The target is the ABM domain-containing protein, a bacterial protein.

Target sequence: MSQTHTVMVILESKSGKEDELKEALVRIAECSRQEDSCIEYRLYQDTGTPSQFGLYEKWKSKELHQEQFSKPYIVEFAKQAEALLAKPYLGVFGEEVSCTKGGTV

Starting binder, a nanobody, with both chains numbered sequentially: QVQLVESGGGLVQAGGSLRLSCVVSGSISSDDPYGWYRQAPGKQRELVAAIYSGDRTKYVDSVKGRFTISKDNAKKTVYLQMNSLKPEDTADYFCNLVQIRGDPIIVWGQGTQVTVSS

Folding the sequences together gives this model.
Amino acid sequence: MSQTHTVMVILESKSGKEDELKEALVRIAECSRQEDSCIEYRLYQDTGTPSQFGLYEKWKSKELHQEQFSKPYIVEFAKQAEALLAKPYLGVFGEEVSCTKGGTV
Amino acid sequence: QVQLVESGGGLVQAGGSLRLSCVVSGSISSDDPYGWYRQAPGKQRELVAAIYSGDRTKYVDSVKGRFTISKDNAKKTVYLQMNSLKPEDTADYFCNLVQIRGDPIIVWGQGTQVTVSS
């Protein structure tokens, strides 16, 4: 019985690359939502700092999330990332730990 | 930084076998996935085989039963055993590593050519 896998990512664009990064991340979100293994995939842009973006992802398992990295749309983004990102993204890869009410009892 | 070097390509008769090797240098995580990709002239690069954490593997349908991906963590090497080769398998073969928690996200090797003659 595998647990769902939550991924949270913070990305920051280079100066002047905000719209280009946004477009790239929108494409990733659209493709990811088509994956049977993807439960939820949400993209956010910081309202005060337009260069900062957040991803919230939920996958059926850690293993299935790993398989996404072989998909063409992720491979393509990896090629773009050096030109678009100001620094390496920050990721949290885990299980939800705060949902004790309404969980299995 | 992490670098990947492929070897083992060459010319082989249809029905023959080759074993490709991909040697990884630098600091790596044992949980990070590896893949073998190929690109024939005028075509897009396509995934051939991948190996994920727990040694789970995936293959494109056209190579199932003929190709085997494996890894040796002690030697930091990923292999592609290619049996029953067909002319359609002719391509440049590339190894990659996905650094799920690292930078860059994906590292590619320079490639090794496989030519299968009839």

All structures and binding effects on this page are computed predictions, and none of them were measured.

## Mutant 1: S53R/R56N/V98W/D103L

Scored against the target, S53R/R56N/V98W/D103L showed a large predicted loss in affinity, so the starting binder stayed as the reference. In the reference, two CDR2 residues held the target's helix: S53 hydrogen-bonded to Q66 through both backbone and side chain, and R56 paired with E67 while also contacting E63 and Q66. In CDR3, V98 packed against F69 and D103 against P88. The mutant's modelled pose was too uncertain to show what replaced these contacts. Tryptophan is much larger than valine and may not have fitted beside F69, but the four mutations came together and none can be singled out.

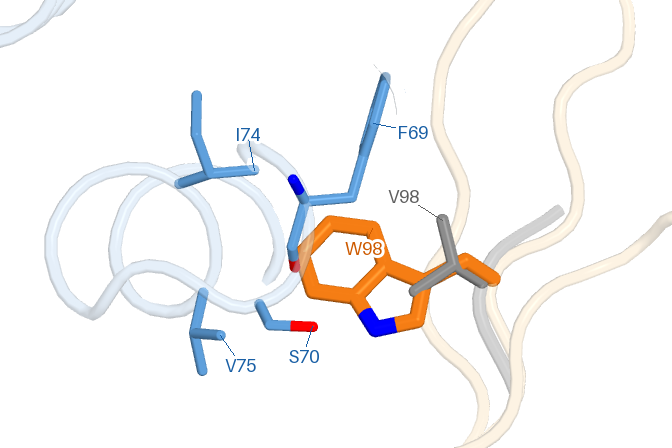
V98W laid onto the earlier design's pose, with the original side chain in gray, the new one in orange and target residues F69, S70, I74 and V75 in blue. Here and below, any dashes link polar atoms that lie close in one sampled model; the discussion ignores those that don't recur across predictions.

## Mutant 2: R101S

As far as binding the target went, R101S was predicted to be strongly detrimental, and the reference was kept. R101 sits in CDR3, where its long side chain lay against the target's F93. No trustworthy pose came out for the mutant, so the fate of that contact is unknown. Serine is short and polar, and it probably could not cover the F93 ring as arginine had. As the only mutation made, R101S accounts for the whole predicted loss.

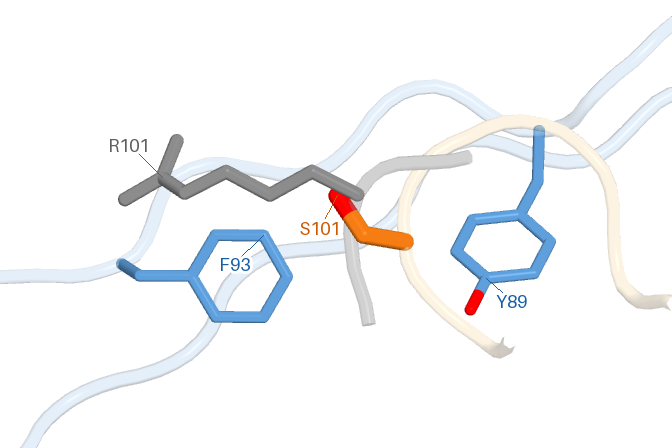
R101S near target residues Y89 and F93.

## Mutant 3: Y52E/S53E/R56K/I106R

Y52E/S53E/R56K/I106R probably left the binder binding the target far less tightly, and the reference did not change. Three of the mutations fell in CDR2. There, Y52 had packed on Q66 and E67 and hydrogen-bonded to S70, next to the contacts of S53 and R56. The fourth was in CDR3, where I106 had packed on V75 and A78. The mutant's interface could not be read with any confidence. One likely problem was I106R, which set a positive charge against a greasy patch of the target, although the other three mutations may have mattered as much.

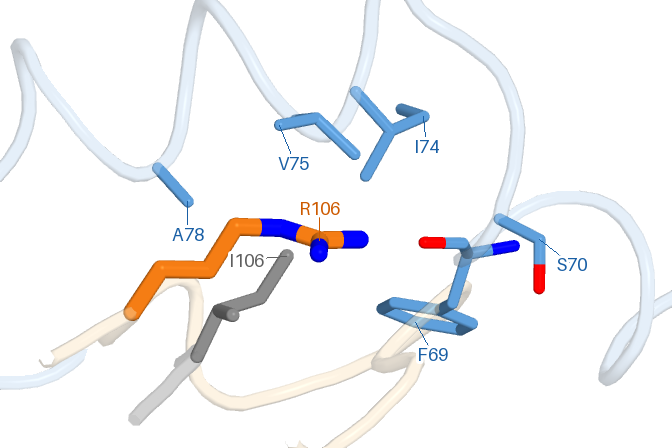
I106R laid onto the earlier design's pose, near target residues F69, S70, I74, V75 and A78.

## Mutant 4: Y52E/R56N/V98R/D103Y

In terms of binding the target, Y52E/R56N/V98R/D103Y presumably made the binder far inferior to the reference, which was retained. The mutations removed the CDR2 tyrosine that touched Q66, E67 and S70, and the arginine that engaged E63, Q66 and E67. In CDR3 they replaced V98, which had faced F69, and D103, which had rested on P88. The new contacts were left unresolved. Y52E placed a negative charge close to the target's own E67, so repulsion is a reasonable suspicion, but the set gives no way to divide the blame.

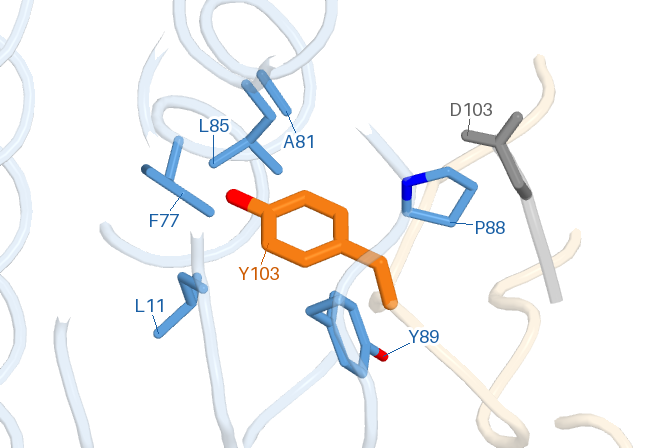
D103Y laid onto the earlier design's pose, near target residues F77, P88 and Y89.

## Mutant 5: Y52H/Q99S

Predicted affinity after Y52H/Q99S stood far below that of the reference, so neither mutation was carried forward. Y52, in CDR2, had packed on Q66 and E67 and hydrogen-bonded to S70. Q99, in CDR3, had only grazed Y89. The mutant's model was not reliable enough to compare contacts. Histidine is smaller than tyrosine and lacks its hydroxyl, which may have weakened the hold on this part of the helix. Since Q99 contributed so little contact, Y52H is the more likely culprit, though this was not tested separately.

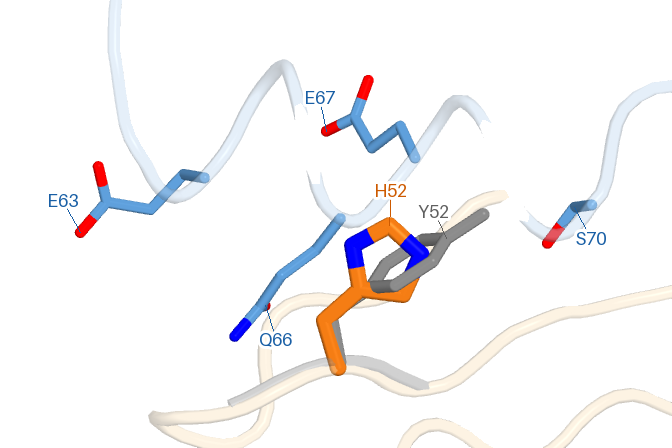
Y52H laid onto the earlier design's pose, near target residues E63, Q66, E67 and S70.

## Mutant 6: I106M

Grafting I106M onto the reference improved its predicted grip on the target, and the mutant became the new reference. I106, near the end of CDR3, had packed on V75 and A78. M106 kept both contacts and added I74. Methionine is longer and more flexible than isoleucine yet still nonpolar, which probably let it cover more of this hydrophobic patch. With no other mutation present, the predicted gain belongs to I106M.

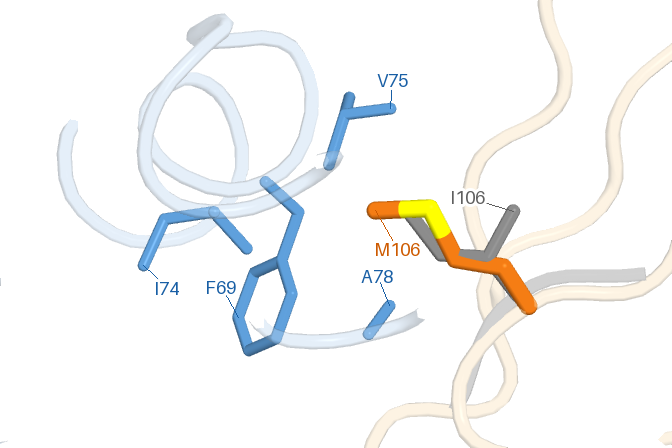
I106M near target residues F69, I74, V75 and A78.

## Mutant 7: P33L/R101Y

Scored against the target, P33L/R101Y gave a predicted gain in affinity and replaced the reference. In CDR1, P33 had hardly met Q66, whereas L33 packed on it. In CDR3, Y101 kept the contact with F93 that R101 had made, and added packing on K62 and a hydrogen bond to Q66. Nearby, L47 now packed on S70 and P104 on P88 and Y89. There were costs as well: D31 lost its salt bridge with K62, K58 its packing on E67, and D103 its contact with P88. Tyrosine's aromatic, polar side chain probably suited this mixed spot, but the two mutations were not separated.

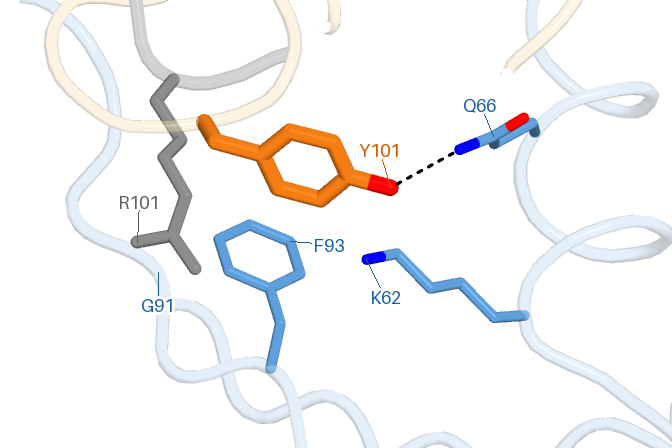
R101Y near target residues K62, Q66, G91 and F93.

## Mutant 8: L33S/R56K/Y101E/P104I

As far as binding the target went, L33S/R56K/Y101E/P104I was predicted to be strongly detrimental, and the reference stood. It replaced L33, which packed on Q66, and R56, which held E63 and E67. It also replaced Y101, in contact with K62, Q66 and F93, and P104, which lay on P88 and Y89. What the new side chains did could not be established from the model. Glutamate has no aromatic ring to set against F93, a plausible handicap at 101, but the loss cannot be pinned on any one of the four.

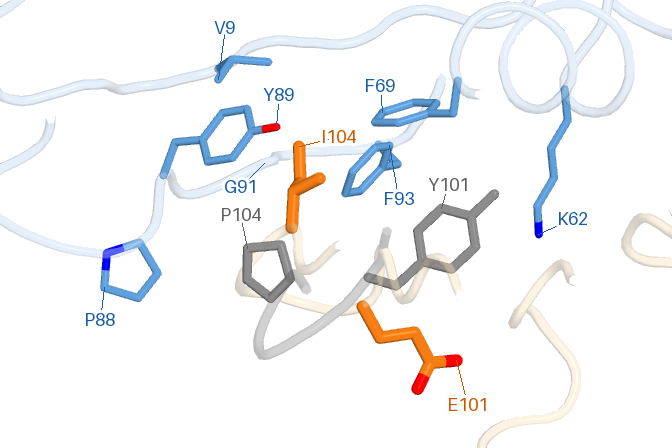
P104I and Y101E laid onto the earlier design's pose, near target residues K62, P88, Y89 and F93.

## Mutant 9: S53T/Q99R/D103P/P104F

S53T/Q99R/D103P/P104F probably left the binder binding the target more tightly, and all four mutations entered the reference. T53 kept both hydrogen bonds to Q66 and also packed on it. P103 packed on L90, where D103 had made no steady contact. F104 reached F69, A78 and Y89, and formed a backbone-to-backbone hydrogen bond with Y89. R99 found no lasting partner on the target. K58 regained its packing on E67, while I100 lost contacts with Q66, Y89 and F93. The large aromatic F104 probably filled the hydrophobic surface better than proline had, though the gain is shared by the set.

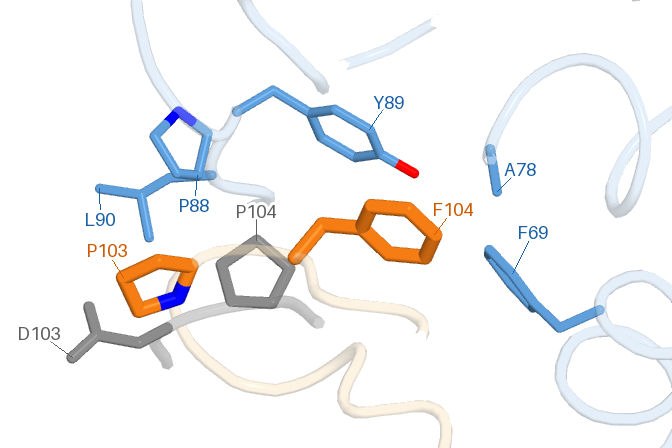
P104F and D103P near target residues F69, A78, P88, Y89 and L90.

## Mutant 10: D32N

In terms of binding the target, D32N presumably made the binder on par with the reference, which was left as it was. D32 is in CDR1 and had no steady contact with the target, and neither did N32. The one listed difference was elsewhere, where P103 now also packed on P88. Removing a charge that faced no target residue probably had little to act on.

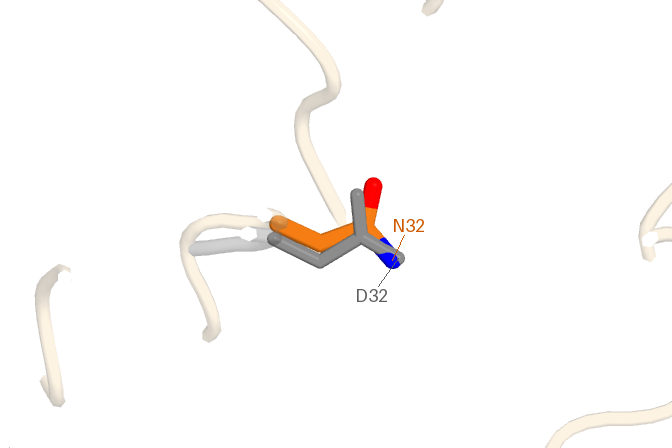
D32N, with no target residue close enough to be drawn.

## Mutant 11: L33P/T53S/Y101R/F104P

Predicted affinity after L33P/T53S/Y101R/F104P stood far below that of the reference, and nothing was carried forward. P33 only skimmed Q66, S53 kept its hydrogen bonds but not the packing, and R101 held on to F93 while losing K62 and Q66. P104 made no steady contact at all, in place of F104's packing on F69, A78 and Y89. D31 gained a salt bridge with K62 and a backbone hydrogen bond to Q66, evidently not enough to compensate. Losing the F104 ring probably left hydrophobic surface uncovered, but the other three mutations also cost contacts.

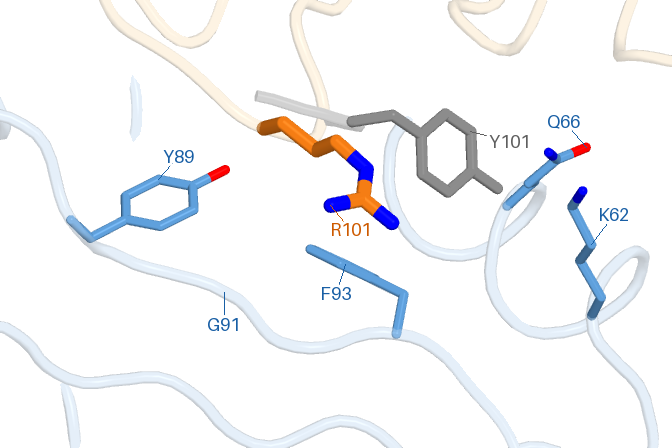
Y101R near target residues K62, Q66, Y89, G91 and F93.

## Mutant 12: Y52G/K58R/G102Q/F104V

Grafting Y52G/K58R/G102Q/F104V onto the reference greatly loosened its predicted grip on the target, so the reference held. G52 had little left to offer Q66, and the contacts with E67 and S70 were gone. R58 still packed on E67, but without the salt bridge that K58 had made. Q102 had no steady contact, and V104 kept only Y89. Y101 also lost its hydrogen bond to Q66. Glycine and valine are much smaller than the aromatic residues they replaced, which probably explains part of the shrinkage, with the individual shares unknown.

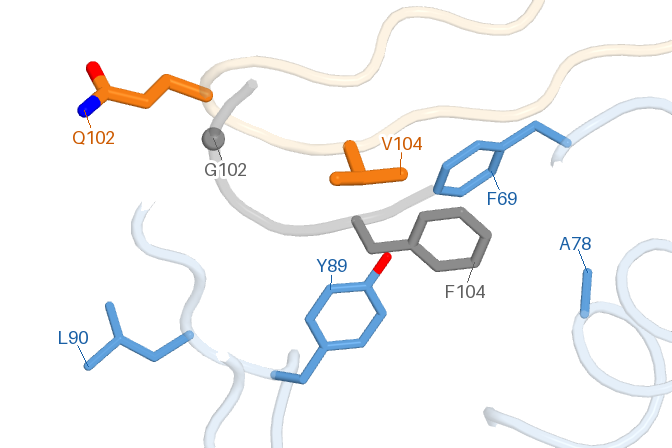
F104V and G102Q near target residues F69, A78, Y89 and L90.

## Mutant 13: Y52W/R56L/V98F/G102D

Scored against the target, Y52W/R56L/V98F/G102D showed a large predicted loss in affinity, and the reference was unchanged. The mutations touched Y52, with its contacts to Q66, E67 and S70, and R56, which bridged to E67 and held E63. They also touched V98, which packed on F69, and G102, which merely brushed Y89 and L90. The mutant's contacts were too poorly defined to describe. Leucine cannot pair with acidic E67 as arginine did, a likely contributor among four mutations that were never separated.

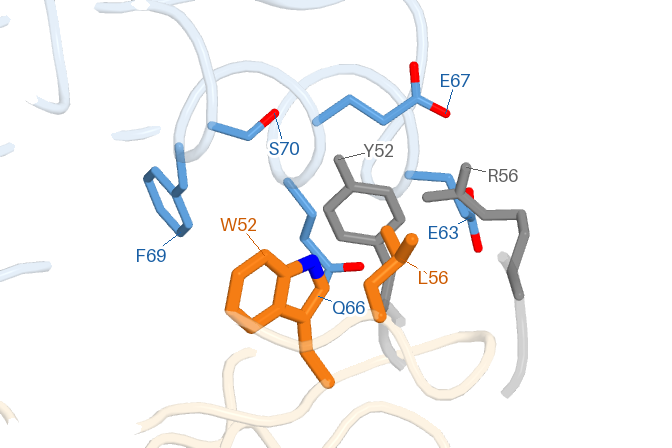
Y52W and R56L laid onto the earlier design's pose, near target residues E63, Q66, E67, F69 and S70.

## Mutant 14: K58P

As far as binding the target went, K58P was predicted to be detrimental, by a plain rather than a large margin, and the reference was kept. K58, in CDR2, had packed on E67 and formed a salt bridge with it. P58 had no steady contact with the target. Proline carries no charge to answer E67, which probably accounts for the loss, and no other mutation was involved.

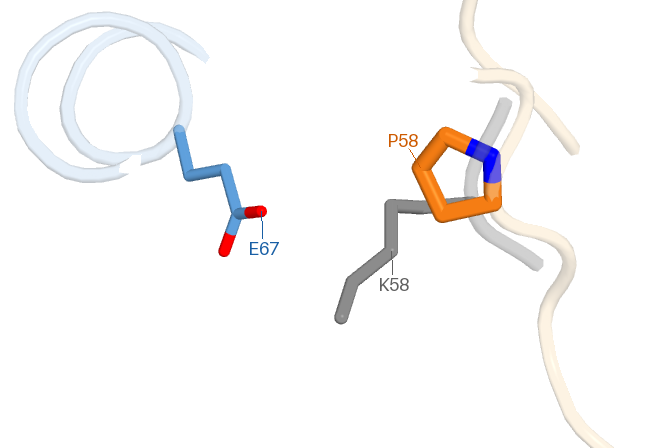
K58P near target residue E67.

## Mutant 15: G102I

G102I probably left the binder binding the target far less tightly, and the reference stayed in place. G102, in CDR3, had hardly met Y89 and L90, and I102 did little more than brush G91. The larger changes were in its neighbors: Y101 lost its hydrogen bond to Q66, P103 its packing on L90, and F104 its backbone hydrogen bond with Y89. I100 did regain contact with Q66 and F93. The added bulk of isoleucine probably disturbed the loop around it, and this mutation was tested alone.

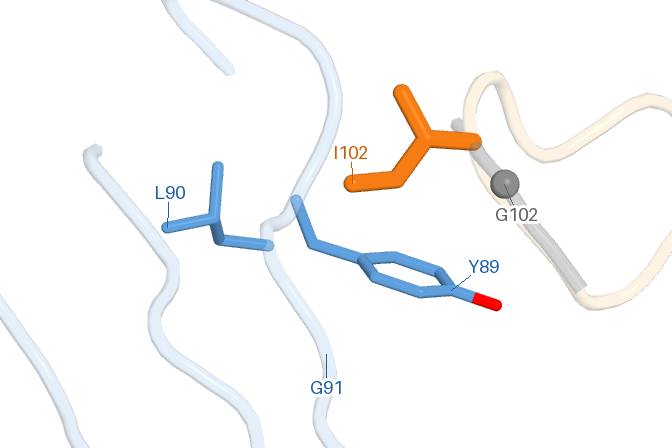
G102I near target residues Y89, L90 and G91.

## Mutant 16: L33P/T53S/Y101R/P103S

In terms of binding the target, L33P/T53S/Y101R/P103S presumably made the binder far inferior to the reference, which was retained. P33 lost the contact with Q66, and S53 kept its hydrogen bonds without the packing. S103 moved from L90 to P88. R101 still packed on F93, but now sat near K62, where two positive charges probably repelled each other. F104 remained in this mutant and gained I74, yet lost its backbone hydrogen bond with Y89. The first three mutations had also appeared with F104P, so a large loss did not require removing F104.

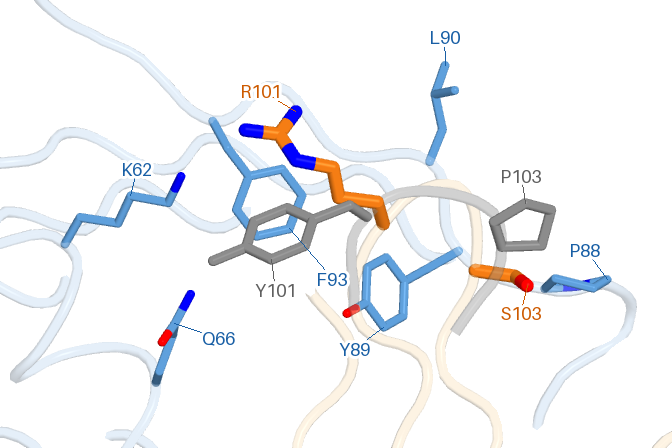
Y101R and P103S near target residues K62, Q66, P88, Y89, L90 and F93.

## Mutant 17: T53I/V98Y

Predicted affinity after T53I/V98Y stood far below that of the reference, and neither mutation was kept. I53 retained the backbone hydrogen bond and the packing on Q66 but lost the side-chain hydrogen bond. Y98 actually gained contacts, packing on F69 and A78 and hydrogen-bonding to the backbone of F69. Meanwhile F104 lost A78 and M106 lost V75. The bulkier tyrosine may have crowded these neighbors, though the pair does not show which mutation did more harm.

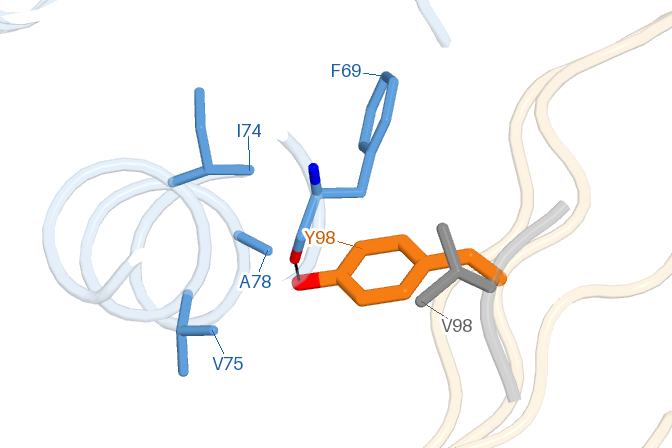
V98Y near target residues F69, I74, V75 and A78.

The best design overall was the reference set by S53T/Q99R/D103P/P104F, which also carried I106M and P33L/R101Y. It was predicted to bind far better than the starting binder, with a confidently modelled interface.

Final binder sequence: QVQLVESGGGLVQAGGSLRLSCVVSGSISSDDLYGWYRQAPGKQRELVAAIYTGDRTKYVDSVKGRFTISKDNAKKTVYLQMNSLKPEDTADYFCNLVRIYGPFIMVWGQGTQVTVSS

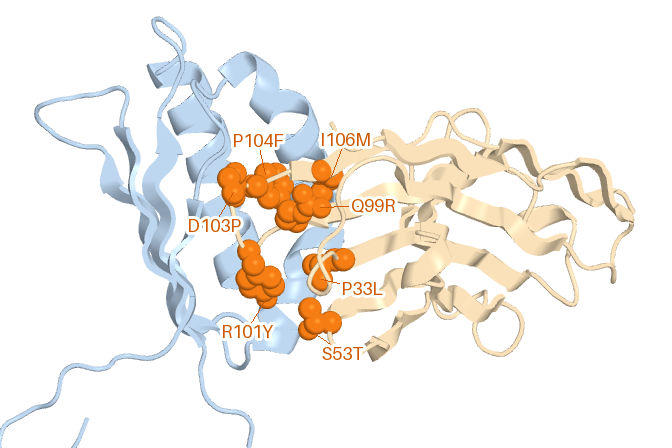
The whole final complex, with the target in pale blue, the binder in pale orange and the side chains that differ from the start as orange spheres.

## What this target wants from a binder

The predictions favor a binder that pairs a polar, positively charged CDR2 with a largely hydrophobic CDR3. On the target's helix, E63, Q66 and E67 call for hydrogen bonds and positive charge. K58 has the clearest support, since K58P alone weakened predicted binding. R56 and Y52 were kept throughout, and every mutant that changed either one fared much worse, though always with other mutations present. At 53, a small side chain that can hydrogen-bond to Q66 looks best, with threonine adding some packing. L33 appears useful for contact with Q66, but it was never tested alone.

In CDR3, position 101 needs reach across F93. Serine failed there by itself in the predictions, while tyrosine also engaged K62 and Q66. Position 106 favors a long, flexible, nonpolar side chain, and methionine's advantage over isoleucine was isolated. F104 and P103 cover F69, A78, Y89 and L90 in the best design, but they arrived together. V98 is best left modest in size and nonpolar, as every larger replacement came with a large predicted loss, again in combination. G102 should stay small, because isoleucine alone was enough to upset the loop.

The things to avoid are negative charge near E63 and E67, positive charge near K62 or the V75 and A78 patch, and extra bulk in the tight parts of CDR3. The charge warnings rest on combined mutations and are the less certain part of this advice. Residues that face no target residue, such as D32, seem to offer little to gain.